Nanobody substitutions against a HypC-family chaperone

A binder at this site has to handle two kinds of chemistry. A loop rich in proline and small residues offers mostly nonpolar surface and exposed backbone, while charged side chains lie close by. The target is a HypC/HybG/HupF family hydrogenase formation chaperone from Rhodoblastus sp. All structures here are computed, and every effect is judged from the modelled interface rather than measured.

Target sequence: MCMGTPMTVVESDEMVAQCRRGAEMRRISMALVGAQPPGACVLVHLDTAVRVLEADEARMIDEALEGLAAAMRGEPFEHRFADLQGAIPTLPEPPR

Starting nanobody: EVQLVESGGGLVQAGGSLRLSCVASGITIGSSPMAWYRQPPGNERDWVATINGDDLYYADSVKGRFTVSRDNAKNTLYLQMNSLEPEDTATYYCWDVSRRIWGQGTLVTVSS

Here is the predicted structure of the unmutated complex.
Amino acid sequence: MCMGTPMTVVESDEMVAQCRRGAEMRRISMALVGAQPPGACVLVHLDTAVRVLEADEARMIDEALEGLAAAMRGEPFEHRFADLQGAIPTLPEPPR
Amino acid sequence: EVQLVESGGGLVQAGGSLRLSCVASGITIGSSPMAWYRQPPGNERDWVATINGDDLYYADSVKGRFTVSRDNAKNTLYLQMNSLEPEDTATYYCWDVSRRIWGQGTLVTVSS
Repeated sequence: MCMGTPMTVVESDEMVAQCRRGAEMRRISMALVGAQPPGACVLVHLDTAVRVLEADEARMIDEALEGLAAAMRGEPFEHRFADLQGAIPTLPEPPR
Repeated sequence: EVQLVESGGGLVQAGGSLRLSCVASGITIGSSPMAWYRQPPGNERDWVATINGDDLYYADSVKGRFTVSRDNAKNTLYLQMNSLEPEDTATYYCWDVSRRIWGQGTLVTVSS
């Protein structure tokens, strides 16, 4: 929750955007960042875009969120890490 | 002082090609999201293309004909425009999405 969620702008005016994350479409306030072109990535917290993200930032946040989700499901962490040669695994947050 | 300066516009016949450049100074483009817009004479600015990292997005009217790219060593954003039509006539602007900075614009005129 405190990290926010990356979403991609589909269509935006100065105050509101339709943003996508996977199959999810959400109406997001753009009051803090203004209108954004289609393809811009924004960090969404409490249905508000709080800043524009670079693609690499969005990717890293997405990977952290997926690791957290996997930990909450109890999936083996080592199996997921085996595809990341030489990387140090990110510690999962505690389950809820 | 931060500037985006477009160049490469001019007069071209329909079916022709142009490459626009947008050189940044005072900032480093890096992998920041950047966009091209255009303003046809007497009309509002319209979105053309976005580049964000390696992800590319295009307006339907230019898809397949225009290509956006960047060269970080030259701190430059490009728009390759092929198969130009008279409807592509406009002043083209680059836009730094995060910093909300417009370039000065470069005029493209496509004659029939």

Numbering runs sequentially along each chain, not by an antibody scheme. All substitutions are in the nanobody, and each mutant is made from and compared with the current lead, initially the starting design.

The first mutant combines S to N at position 31 (CDR1) with T to P at 50 and N to Q at 52 (both CDR2). It is predicted to be strongly deleterious, with no reliable bound model. The original residues hydrogen-bond to target E54, the P38 backbone and the A55 backbone, respectively. Proline cannot donate such a bond, though any of the three substitutions could be responsible.

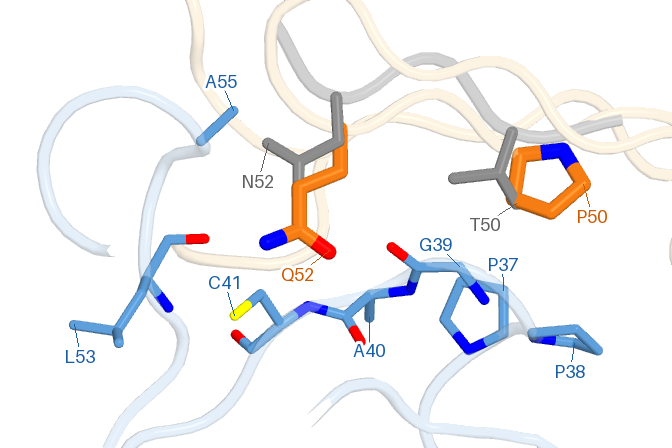
T50P and N52Q overlaid on the earlier pose near target P38 and A55, with old side chains gray, new ones orange and target residues blue. These views use one predicted model apiece and draw its polar contacts as dashes; the text follows the consensus of the predictions, so the two can differ.

V to I at position 97 with S to A at 98, both in CDR3, is predicted to be neutral. I97 keeps valine's contact with target P37 but trades V52 for A40, and A98 only grazes the target. Binder R99 gains a salt bridge to E54, perhaps offset by contacts lost at binder S32, A35 and N52.

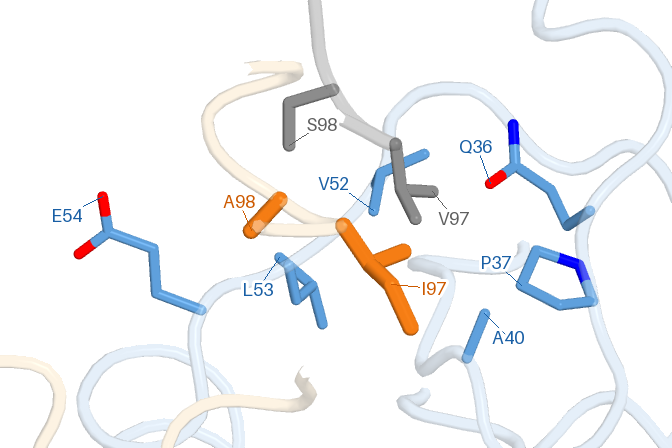
V97I and S98A beside target P37, A40 and V52.

Pairing S to K at position 31 with R to F at 100 (CDR3) is predicted to be strongly deleterious, and the pose becomes uncertain. Besides the serine's bond to target E54, the lead has R100 forming a salt bridge with E14 and a hydrogen bond to the V33 backbone. Phenylalanine can supply neither, although its effect is not isolated.

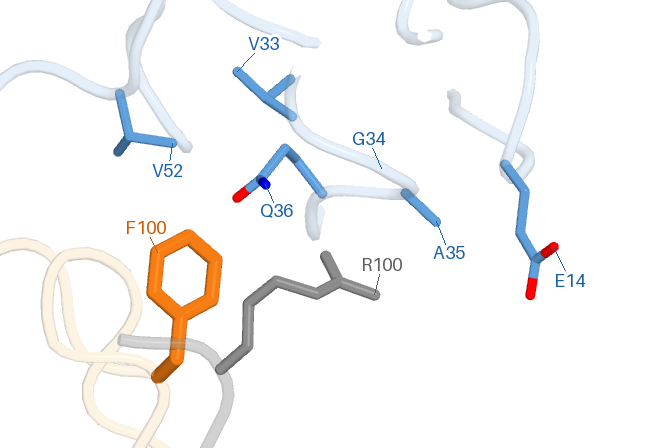
R100F near target E14 and V33.

The prediction for S to D at position 31 with S to R at 98 is neutral. Where S98 only brushed target V52, arginine packs against it and forms a salt bridge with E57, though near the like charge of R51. Binder positions 31 and 32 lose their hydrogen bonds to E54, so gains and losses may cancel.

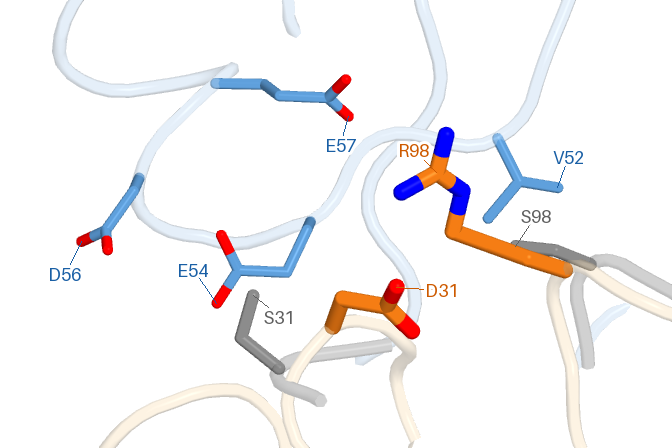
S98R and S31D with target V52, E54 and E57.

S to E at position 32, in CDR1, is predicted to be beneficial and becomes the current lead. The glutamate rests against target E54 in place of serine's hydrogen bond, and binder S98 settles onto V52. Since this brings two acids together, the contacts do not readily explain the gain.

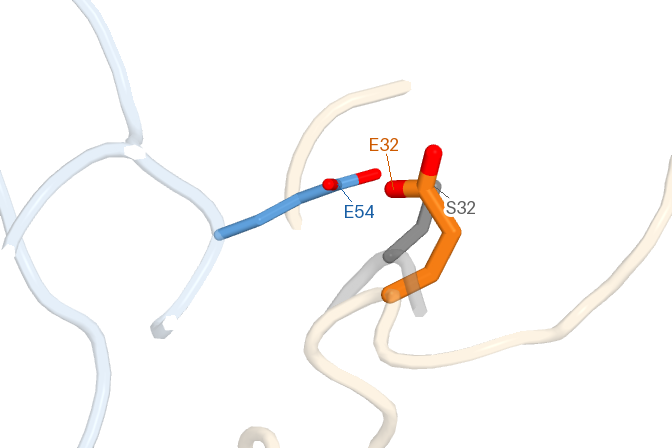
S32E next to target E54.

P to T at position 33 (CDR1) with N to F at 52 is predicted to be deleterious. Proline only packed against target E54, whereas threonine forms hydrogen bonds with it, including a backbone one. F52 covers C41, E54 and A55 but gives up asparagine's bond to the A55 backbone, a possible cost despite the added contacts.

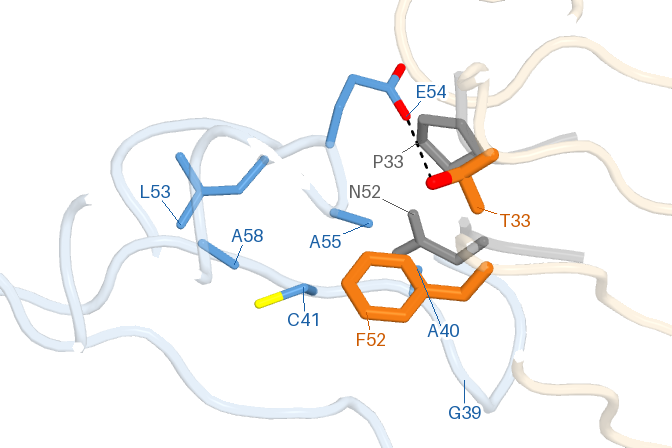
N52F and P33T against target C41, E54 and A55.

A deleterious effect is predicted for E to S at position 32 with L to R at 56 (CDR2). S32 only skims target E54, and neither residue at 56 makes a lasting contact. Binder N52 loses its hold on A55, which suggests an indirect effect on CDR2.

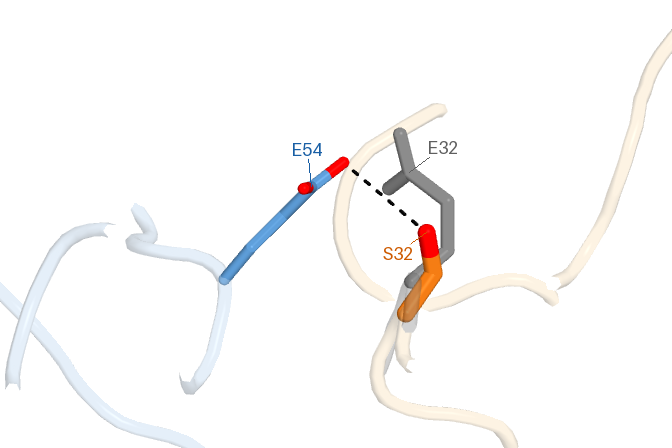
E32S beside target E54.

G to S at position 30 (CDR1) with N to F at 52 is predicted to be strongly deleterious, leaving no trustworthy pose. G30 has no steady contact to lose, while N52 both packs and hydrogen-bonds at target A55.

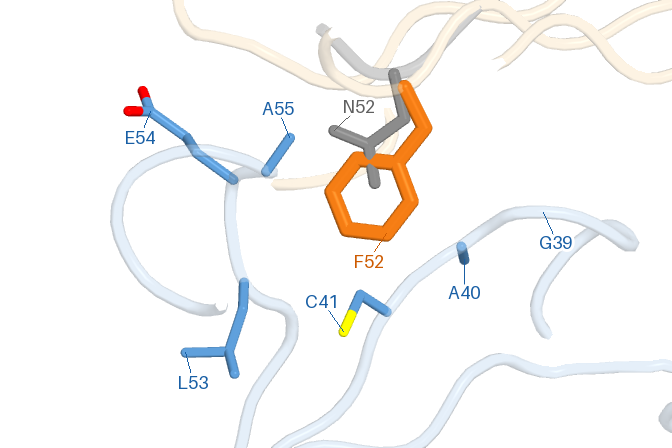
N52F superposed on the earlier pose near target C41, E54 and A55.

On its own, N to F at position 52 is also predicted to be strongly deleterious, again without a dependable model. The ring cannot replace the amide's bond to the target A55 backbone. The earlier mutant that also carried T33 kept a pose, so threonine appears to help accommodate F52.

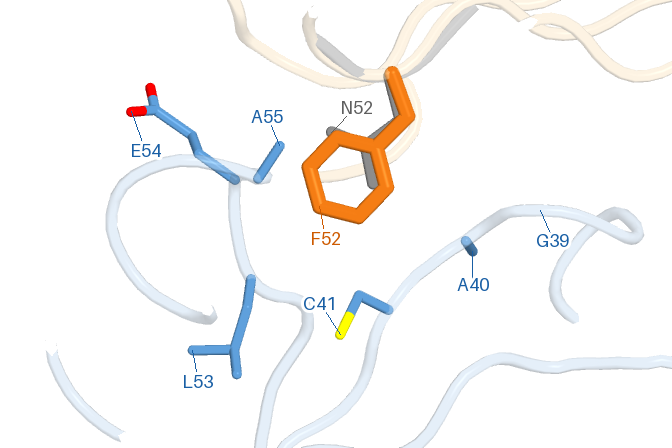
The single substitution N52F, laid onto the earlier pose by target C41 and A55.

For T to I at position 50 with S to Y at 98, the prediction is strongly deleterious and the binding mode unresolved. T50 hydrogen-bonds to the target P38 backbone and packs on G39, and S98 sits against V52. Isoleucine lacks the hydroxyl and tyrosine adds considerable bulk, so either could disturb the fit.

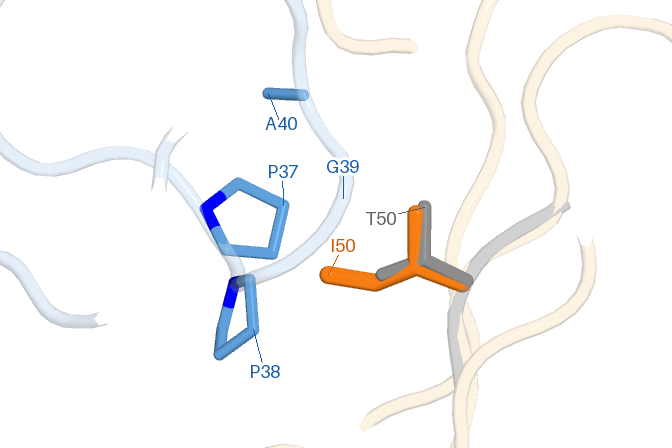
T50I placed on the earlier pose beside target P38 and G39.

S to N at position 98 alone is predicted to be strongly deleterious, with no convincing complex. A short polar amide may suit target V52 poorly. Size alone is an unlikely cause, since arginine was tolerated here in another background.

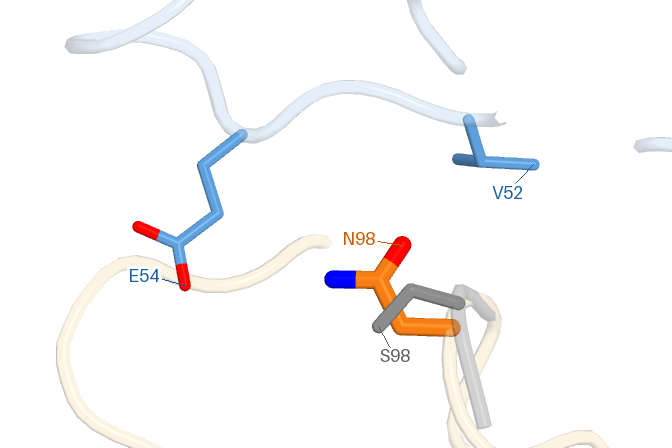
S98N near target V52 and E54.

Together, P to T at position 33, N to F at 52 and S to R at 98 are predicted to be beneficial, giving a new lead. T33 again hydrogen-bonds to target E54, F52 covers C41, E54 and A55, and binder Y57 gains contact with T8. Position 98 trades packing on V52 for packing and a salt bridge with E54. Only R98 separates this mutant from the deleterious T33/F52 pair, so it makes the difference in this background, probably by complementing the acid.

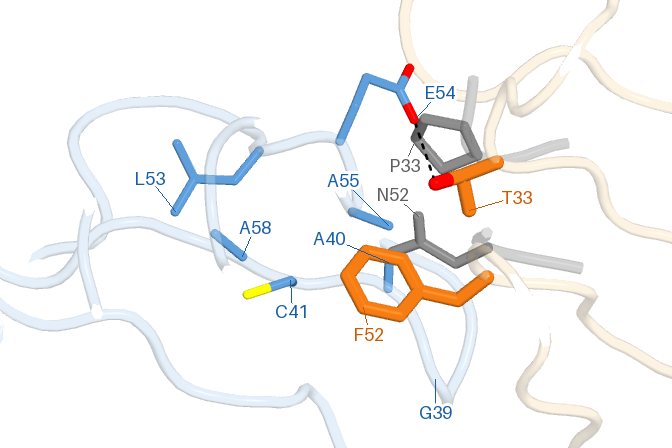
N52F and P33T of the triple mutant, with target C41, E54 and A55.

G to S at position 30 with E to S at 32 is predicted to be beneficial, and both are carried forward. S30 makes no steady contact, and S32 removes a negative charge beside target E54. R98 adds a salt bridge to E57, although it nears target R51 and binder D96 nears E54. Relief of repulsion at 32 is plausible but would depend on context, since glutamate was favored there earlier.

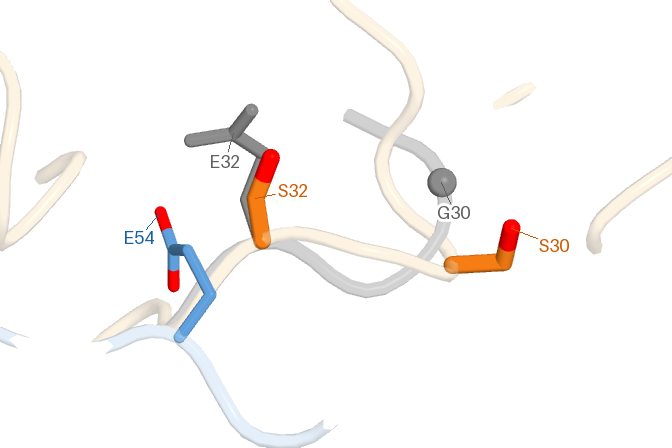
E32S and G30S with target E54.

T to I at position 33 with Y to L at 57 (CDR2) is predicted to be strongly deleterious, and no pose can be assigned with confidence. Isoleucine lacks the hydroxyl that T33 offers target E54, and leucine may not span T8 and G39 as the tyrosine ring does.

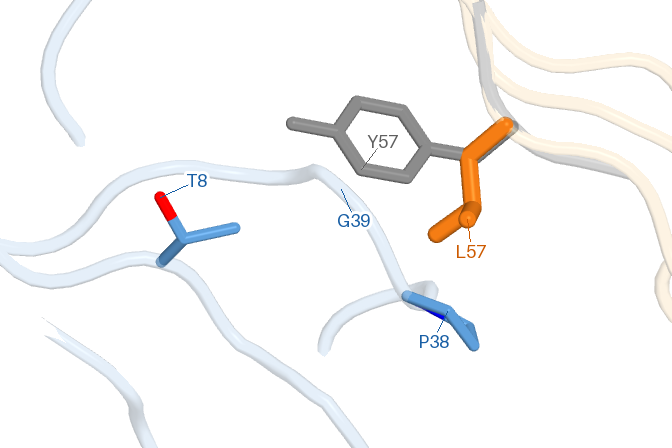
Y57L overlaid on the earlier pose near target T8 and G39.

Combining S to T at position 32 with R to P at 100 is predicted to be deleterious. Position 32 still only grazes target E54, while proline loses arginine's bond to the V33 backbone. That loss may outweigh new contacts from binder W95 to P37 and from V97 to Q36.

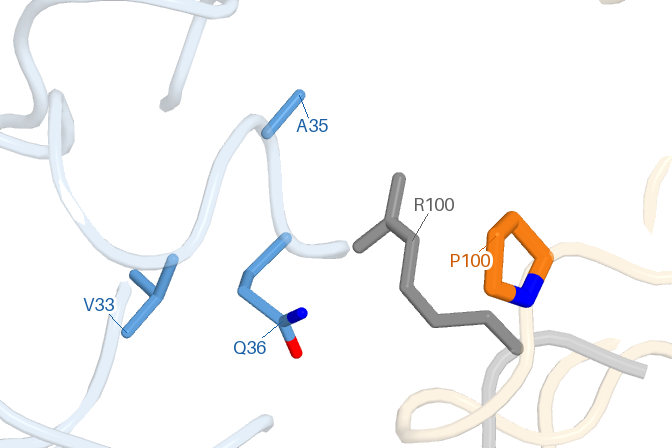
R100P near target V33 and Q36.

S to T at position 32 with T to V at 50 is predicted to be strongly deleterious, with no credible pose. T32 was compatible with a pose in the previous mutant, so suspicion falls on valine, which has threonine's shape but no hydroxyl for the target P38 backbone.

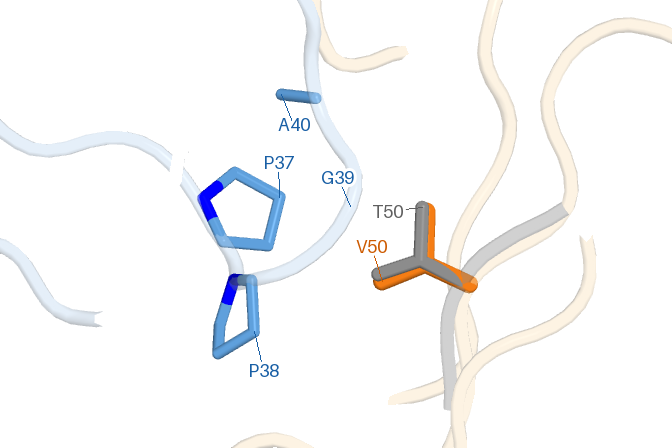
T50V superposed on the earlier pose at target P38 and G39.

Reverting F to N at position 52 and R to S at 98 is predicted to be strongly deleterious. N52 bonds to the target G39 backbone instead of covering C41, E54 and A55. S98 still touches V52 and hydrogen-bonds to E54, but the salt bridges disappear, and binder T33 loses a hydrogen bond to E54. This suggests that positions 33, 52 and 98 work as a set.

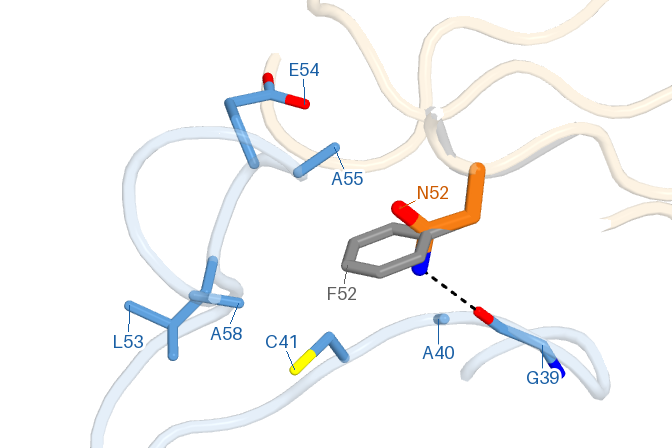
F52N beside target G39, C41 and A55.

The best design overall carries S30, T33, F52 and R98, with position 32 back at serine. Its interface is modelled with confidence, and it is predicted to be a large improvement on the start.

Final nanobody: EVQLVESGGGLVQAGGSLRLSCVASGITISSSTMAWYRQPPGNERDWVATIFGDDLYYADSVKGRFTVSRDNAKNTLYLQMNSLEPEDTATYYCWDVRRRIWGQGTLVTVSS

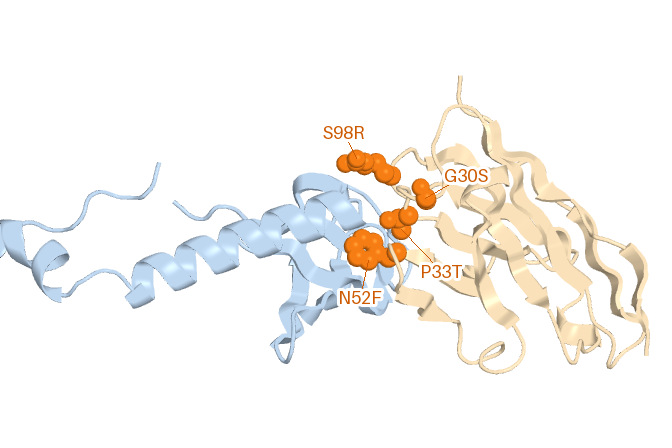
The final complex, with the target pale blue, the binder pale orange and side chains that differ from the start as orange spheres.

The predictions favor a binder that surrounds target E54, with threonine at 33 for hydrogen bonding, arginine at 98 to pair with E54 and E57, and phenylalanine at 52 to cover C41 and A55. Along the proline-rich loop, the favored design keeps nonpolar contacts from binder A35, W47 and V97 to P37, a hydroxyl at 50 for the P38 backbone, and tyrosine at 57 over T8 and G39. Arginine at 100 supplies a bond to the V33 backbone.

The predictions argue against F52 without its partners and against asparagine at 98 in the background tested. Every mutant that replaces T50, Y57 or R100 also fares worse, though always alongside other substitutions. Position 32 depends on its surroundings, with serine favored together with S30 once T33, F52 and R98 are in place.